# Tuning a minibinder against ComFB

The target is the competence protein ComFB from Bacillaceae.

Target sequence: MTVFNMMEILAKEILDRHWDHLGMPCSCATCRNDVLALLLNALPPRYVSTEKGQMFVKAAALNEQFRVDLLQELYRAARAVAARPSHPLAGENGA

Starting binder sequence: SNEELLEELLRIVDEGKDYDYVVERLKNRAEEYKNLPEDALKEVLRVQLMVAERLEKRDSPEAQEAARRVRELIFELLDNIPRASQ

A model of the two together, with the target as the first chain:
Amino acid sequence: MTVFNMMEILAKEILDRHWDHLGMPCSCATCRNDVLALLLNALPPRYVSTEKGQMFVKAAALNEQFRVDLLQELYRAARAVAARPSHPLAGENGA
Amino acid sequence: SNEELLEELLRIVDEGKDYDYVVERLKNRAEEYKNLPEDALKEVLRVQLMVAERLEKRDSPEAQEAARRVRELIFELLDNIPRASQ
């Protein structure tokens, strides 16, 4: 079975590119995965099965409005995780 | 227009100089647009994102630093816009 959600590739890419600017209090895998999960759940899926299908979705993702929409959803996800982290933050012990 | 701004800035980026001007023009355009509706803001974000990506393709420390500054502008714009509430 060679079907997968191309949005996973795109979301990971935009997450990696912008992570340092999201103002996240923690960069651990848990926080990163939480942001990615919220982002993916906010995006309509784009299932593909072939390299042509992947290239078609990648070409559609060159649409600047789509990339801005992705970035906006990423920012929203990052704020949500930053406001309610799944674990205590290092150095944030309630001083 | 934002399209004319984008063309101008991408040309300057491709020439490999005056990145401070590029960053400052993007900052000023974001300031002009920050009180406009979300759709208008997305146009500025689009220009910012395309310029940042073009800068990142250049393998020089100056271009990489400029790209970092542009990405900071992107998130400053996102952070400032819905704050009319509390």
């Amino acid at each position: 079975m060679t079907v997968f959600n191309m949005m996973e590739i795109l979301a990971k890419e935009i997450l990696d590119r912008h992570w340092d600017h999201l103002g996240m209090p923690c960069s651990c895998a848990t926080c990163r995965n939480d942001v990615l999960a919220l982002l993916l759940n906010a995006l309509p899926p784009r299932y593909v099965s072939t390299e042509k299908g992947q290239m078609f979705v990648k070409a559609a993702a060159l649409n600047e409005q789509f990339r801005v929409d992705l970035l906006q959803e990423l920012y929203r996800a990052a704020r949500a995780v930053a406001a309610r982290p799944s674990h205590p933050l290092a150095g944030e012990n309630g001083a | 227009s934002n399209e004319e701004l984008l063309e101008e800035l991408l040309r300057i980026v491709d020439e490999g100089k005056d990145y401070d001007y590029v960053v400052e023009r993007l900052k000023n355009r974001a300031e002009e647009y920050k009180n406009l509706p979300e759709d208008a803001l997305k146009e500025v974000l689009r220009v910012q994102l395309m310029v940042a990506e073009r800068l990142e393709k250049r393998d020089s420390p100056e271009a990489q630093e400029a790209a970092r500054r542009v990405r900071e502008l992107i998130f400053e714009l996102l952070d400032n816009i819905p704050r009319a509430s509390q």

Every structure and outcome here comes from computational prediction, and none from a laboratory measurement.

## Design 1

Q: The starting binder has no reliable pose, so Leu45, in its third helix, has no known partner. Is a design with isoleucine in place of Leu45 predicted to outperform it?

A: Yes, it is predicted to outperform it, and becomes the best design so far. A pose emerges with Ile45 against the target's Val68. Isoleucine branches closer to the backbone, which may suit that small nonpolar partner.

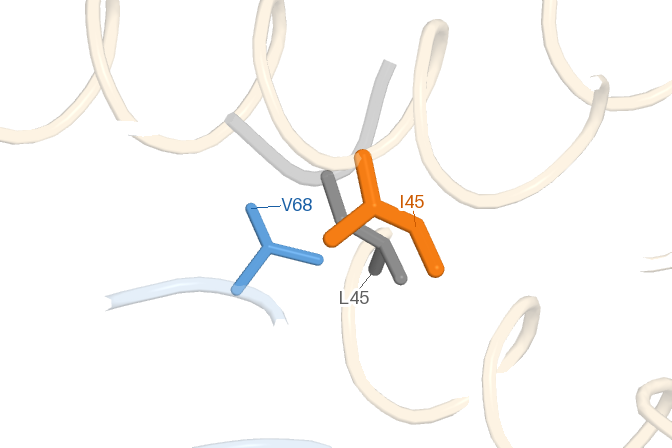
Isoleucine in place of Leu45 near Val68, with the old side chain gray, the new one orange and the target's residues blue. Here and below, any dashes link polar atoms that lie close in one sampled model; a bond that most other predictions lack is treated as absent in the text.

## Design 2

Q: Binder Glu38, also in helix 3, hydrogen-bonds to the target's Gln72. Do the predictions make tyrosine in place of Glu38 worth pursuing?

A: No, it is predicted to bind worse. The pose becomes uncertain, perhaps because a bulky ring cannot reproduce glutamate's hydrogen bond.

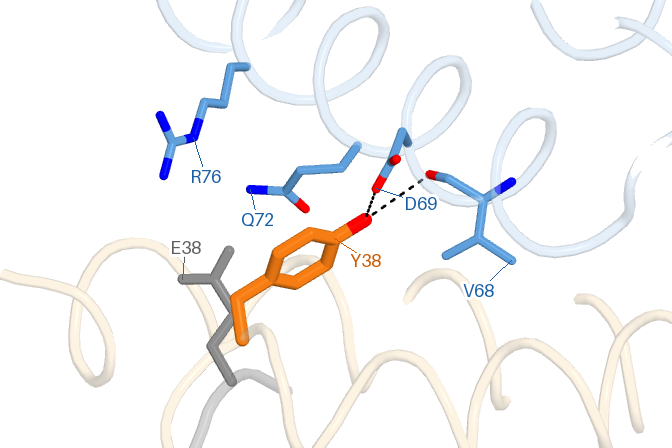
Tyrosine in place of Glu38, with target Val68, Asp69, Gln72 and Arg76.

## Design 3

Q: Aspartate in place of Glu38 keeps the charge of the binder residue that bonds to target Gln72. Is this a poorer predicted binder than the best design so far?

A: Yes, a poorer one, with no dependable pose. Aspartate is one carbon shorter and may not reach Gln72, a contact the design seems to need at this stage.

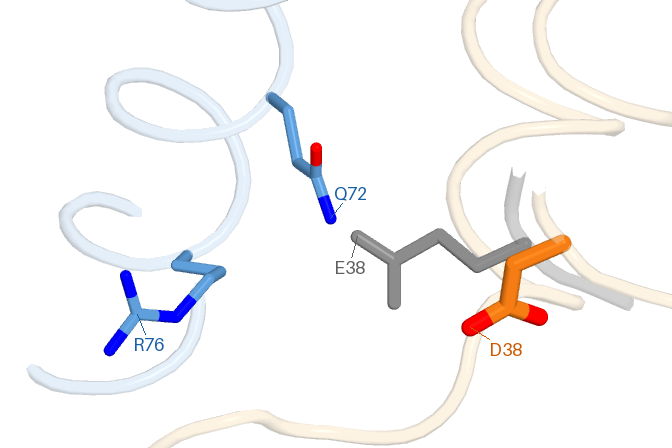
Aspartate in place of Glu38, with target Gln72 and Arg76.

## Design 4

Q: Leu78, in the binder's fourth helix, rests against target Leu71, Gln72 and Tyr75. Should valine in place of Leu78 be considered a downgrade?

A: Yes, a large predicted downgrade, and the binder no longer docks convincingly. Valine is still hydrophobic but probably too short to span those three residues.

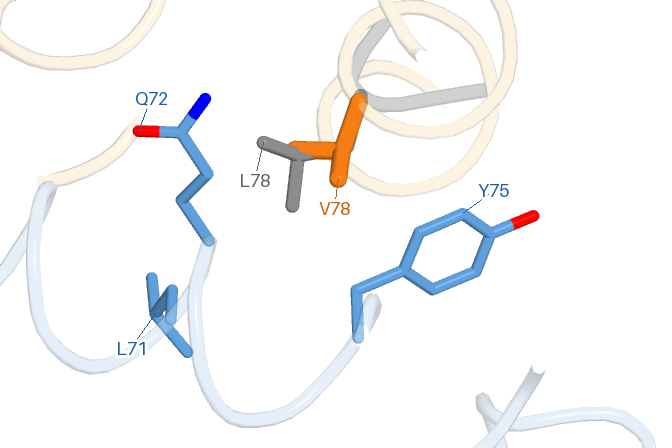
Valine in place of Leu78, laid onto the earlier pose, with target Leu71, Gln72 and Tyr75.

## Design 5

Q: Leu49, in binder helix 3, lies against target Arg67 and Leu71. Is tryptophan in place of Leu49 an improvement or a regression?

A: A large regression in predicted binding, with no trustworthy pose. The double ring probably overfills a space that accommodates leucine.

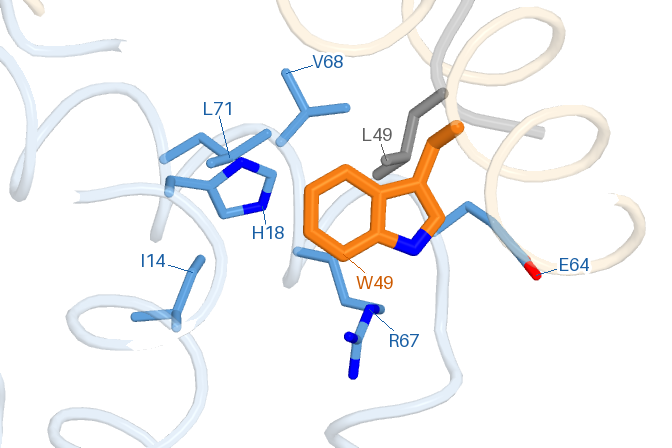
Tryptophan in place of Leu49, with target Ile14, His18, Glu64, Arg67, Val68 and Leu71.

## Design 6

Q: Lys42, in binder helix 3, touches target Val68 and Gln72, hydrogen-bonds to Gln72 and forms a salt bridge with Asp69. With tyrosine in place of Lys42, should we expect improvement?

A: No, expect a steep decline and an unresolved pose. Lysine combines a flexible carbon chain for packing with a positive tip. Tyrosine is rigid and neutral, so it likely cannot do both jobs.

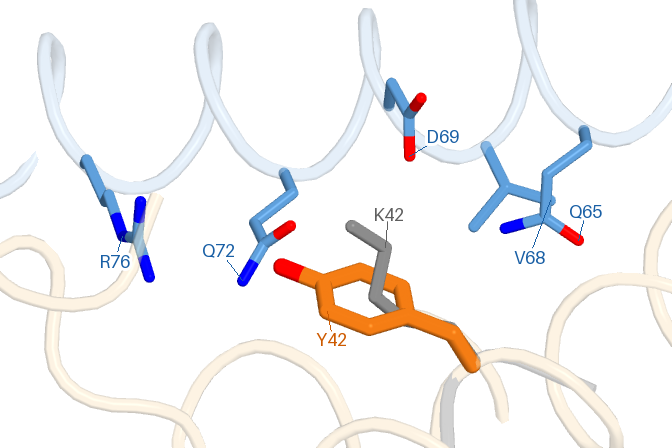
Tyrosine in place of Lys42, laid onto the earlier pose, with target Gln65, Val68, Asp69, Gln72 and Arg76.

## Design 7

Q: Glu53, further along binder helix 3, forms a salt bridge with target Arg67. Does tyrosine in place of Glu53 outperform the best design so far?

A: No, it is predicted to underperform by a wide margin, and its placement is uncertain. The likely cost is the negative charge that paired with arginine.

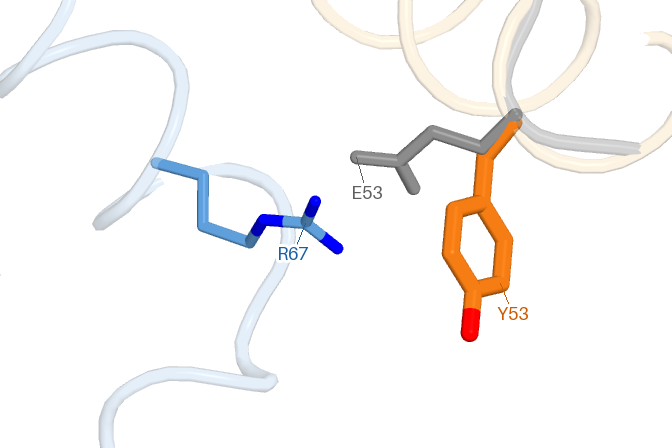
Tyrosine in place of Glu53, laid onto the earlier pose, with target Arg67.

## Design 8

Q: Back at the binder's hydrogen bond to target Gln72, is leucine in place of Glu38 worth pursuing?

A: No, predicted binding is worse and no clear pose forms. Leucine's side chain cannot hydrogen-bond. With aromatic, shorter acidic and aliphatic replacements all falling behind, this version of the binder appears to rely on glutamate's reach and polarity together.

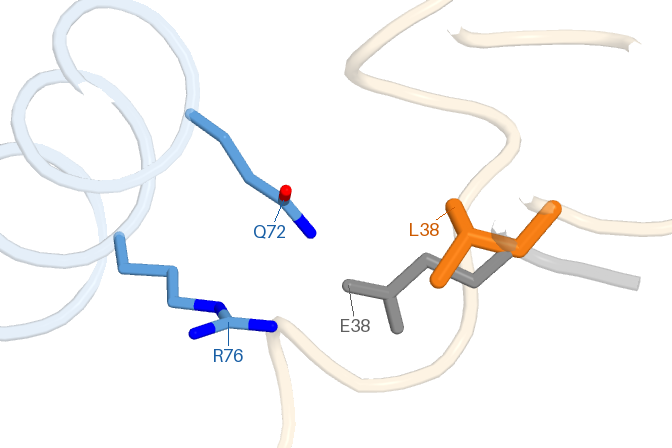
Leucine in place of Glu38, with target Gln72 and Arg76.

## Design 9

Q: Threonine in place of Glu53 puts a small polar residue at the binder's salt bridge to target Arg67. Does that make a poorer binder?

A: Yes, a poorer predicted binder, again without a settled pose. Both neutral replacements lose ground, which points to the charge. Threonine costs less than tyrosine, perhaps because it adds no bulk.

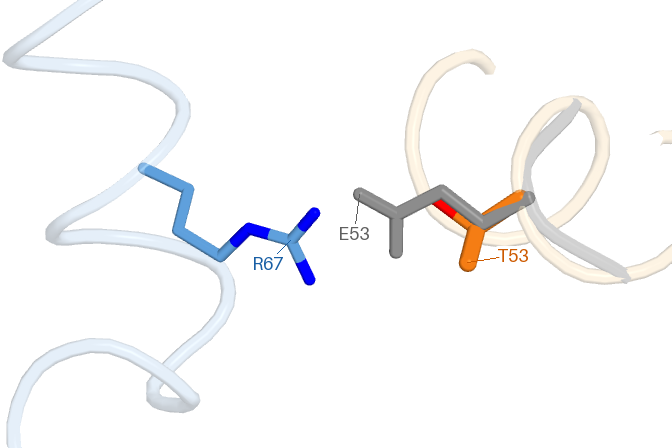
Threonine in place of Glu53, laid onto the earlier pose, with target Arg67.

## Design 10

Q: Arg71, in binder helix 4, hydrogen-bonds to target His18 and leans on His21, while sitting near the like-charged Arg17. Should phenylalanine in place of Arg71 count as a downgrade?

A: No, it is a predicted upgrade and becomes the best design so far. Phe71 lies against the target's His18. Removing the repulsion and offering histidine a ring to pack with probably outweigh the lost hydrogen bond.

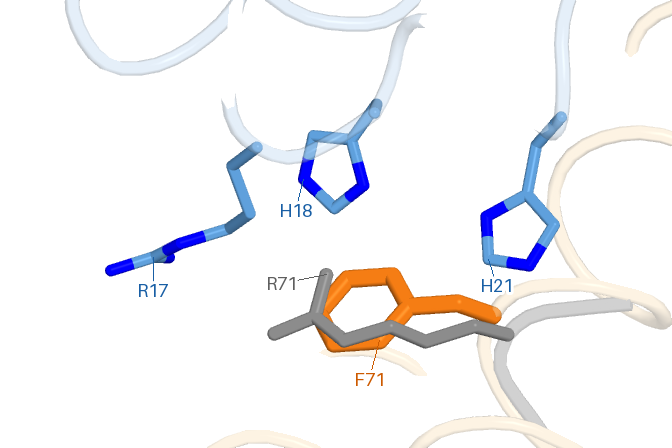
Phenylalanine in place of Arg71, with target Arg17, His18 and His21.

## Design 11

Q: Pro82, in binder helix 4, makes no consistent contact with the target. Is leucine in place of Pro82 an improvement or a regression?

A: A large predicted improvement, making this the best design so far. Leu82 nestles against target Tyr75, Arg76 and Arg79, although binder Phe75 loses its contact with target Leu71. Leucine likely gains by covering the tyrosine ring and the arginines' carbon chains, and it may also steady the helix better than proline.

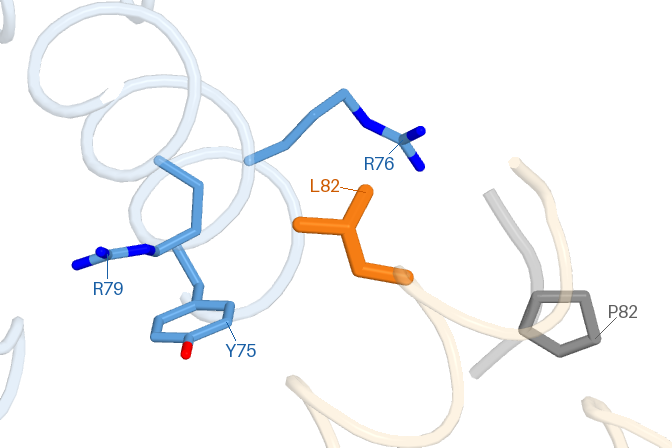
Leucine in place of Pro82, with the old binder laid onto the new pose beside target Tyr75, Arg76 and Arg79.

## Design 12

Q: Met50, in binder helix 3, rests on target Glu64. If we introduce glutamate in place of Met50, should we expect the binder to improve?

A: No, expect no meaningful change, so methionine stays. Glu50 still touches Glu64 but brings two negative charges together. The contacts do not explain why this costs so little.

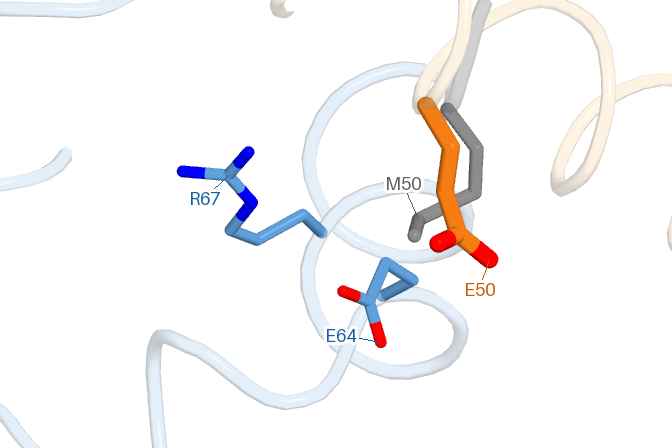
Glutamate in place of Met50, with target Glu64 and Arg67.

## Design 13

Q: Ile74, in binder helix 4, only grazes target Leu71. Does valine in place of Ile74 outperform the best design so far?

A: No, they are predicted to perform alike, and isoleucine is kept. Val74 brushes Leu71 just as lightly, so the missing methyl group probably contributes little.

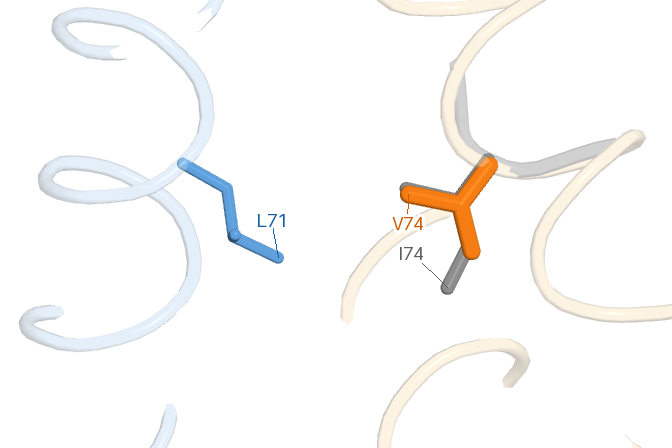
Valine in place of Ile74, with target Leu71.

## Design 14

Q: Glu43, in binder helix 3, makes only glancing contact with target Gln65. Is threonine in place of Glu43 worth pursuing?

A: Not for binding, which is essentially unchanged in the prediction, so glutamate remains. Thr43 has no lasting target contact, suggesting that the original one was dispensable.

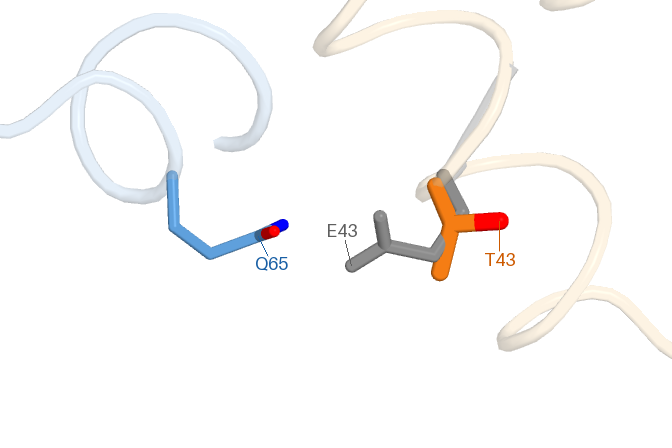
Threonine in place of Glu43, with target Gln65.

## Design 15

Q: In the best design so far, binder Phe71 touches both His18 and His21 of the target. Does tyrosine in place of Phe71 make a poorer binder?

A: No, an equivalent one by prediction, and phenylalanine is retained. Tyr71 meets the same two histidines. The neutral ring seems to be what counts, with the hydroxyl adding little.

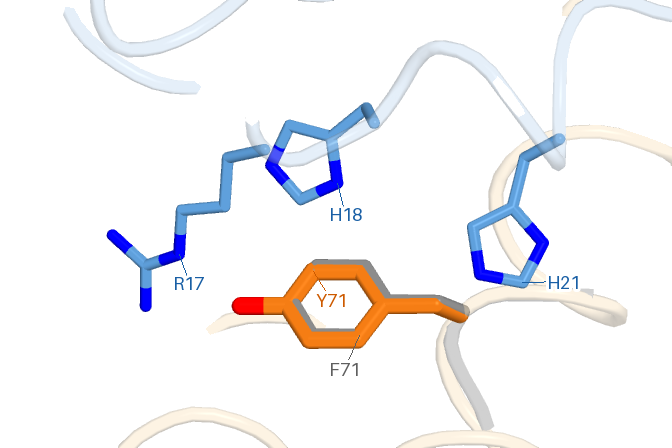
Tyrosine in place of Phe71, with target Arg17, His18 and His21.

## Design 16

Q: Binder Glu38 still hydrogen-bonds to target Gln72. With Phe71 and Leu82 now in the binder, should aspartate in place of Glu38 be considered a downgrade?

A: No, the prediction is essentially a lateral move, and glutamate stays. Asp38 holds no regular contact with the target, yet the swap that hurt in design 3 is tolerated. The improved packing along helix 4 may make this one hydrogen bond less necessary.

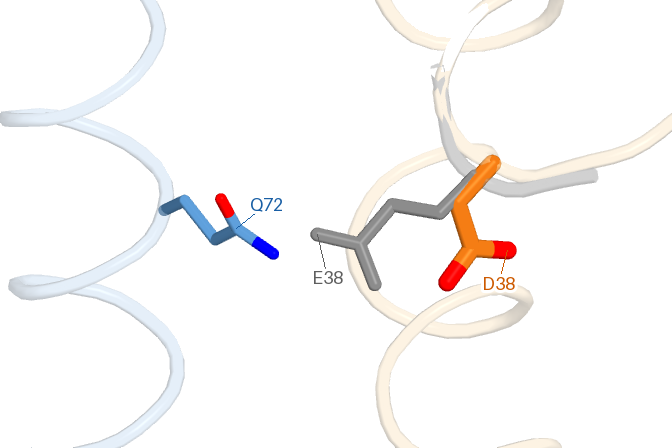
Aspartate in place of Glu38, with target Gln72.

## What ComFB wants from a binder

The best overall is design 11, with isoleucine in place of Leu45, phenylalanine in place of Arg71 and leucine in place of Pro82. It is predicted to bind far better than the start, with a well-defined interface.

Final binder sequence: SNEELLEELLRIVDEGKDYDYVVERLKNRAEEYKNLPEDALKEVIRVQLMVAERLEKRDSPEAQEAARRVFELIFELLDNILRASQ

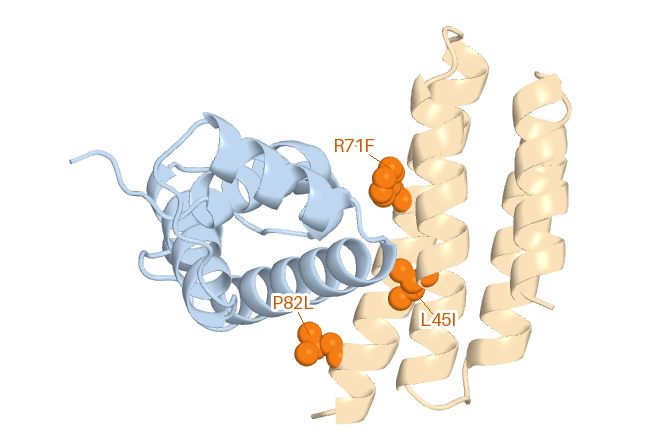
The final complex, with the target pale blue, the binder pale orange and the side chains that differ from the start as orange spheres.

The predictions favor two binder helices that lay nonpolar side chains across the target's helical surface. In helix 3, they favor isoleucine at 45 against target Val68 and leucine at 49 against Arg67 and Leu71. In helix 4, they favor a neutral aromatic ring at 71 for the target's histidines, leucine at 78 across Leu71, Gln72 and Tyr75, and leucine at 82 against Tyr75, Arg76 and Arg79.

They also favor complementary charges: binder Lys42 with target Asp69, and binder Glu53 with target Arg67. Binder Glu38 supplies a hydrogen bond to Gln72 that appears to matter most while the interface is less developed.

Several other modelled contacts were never tested by a swap. Binder Phe75 meets target His18, His21, Leu22 and Tyr75, while binder Arg46 touches Glu64, Glu56 pairs with Arg17, and Asp79 hydrogen-bonds to Tyr75. Binder positions 43, 50 and 74 each tolerate the one swap tried.

The predictions argue against oversizing binder position 49, shortening 78, giving up the charges at 42 and 53, leaving proline at 82, or keeping a positive side chain at 71 beside the target's Arg17.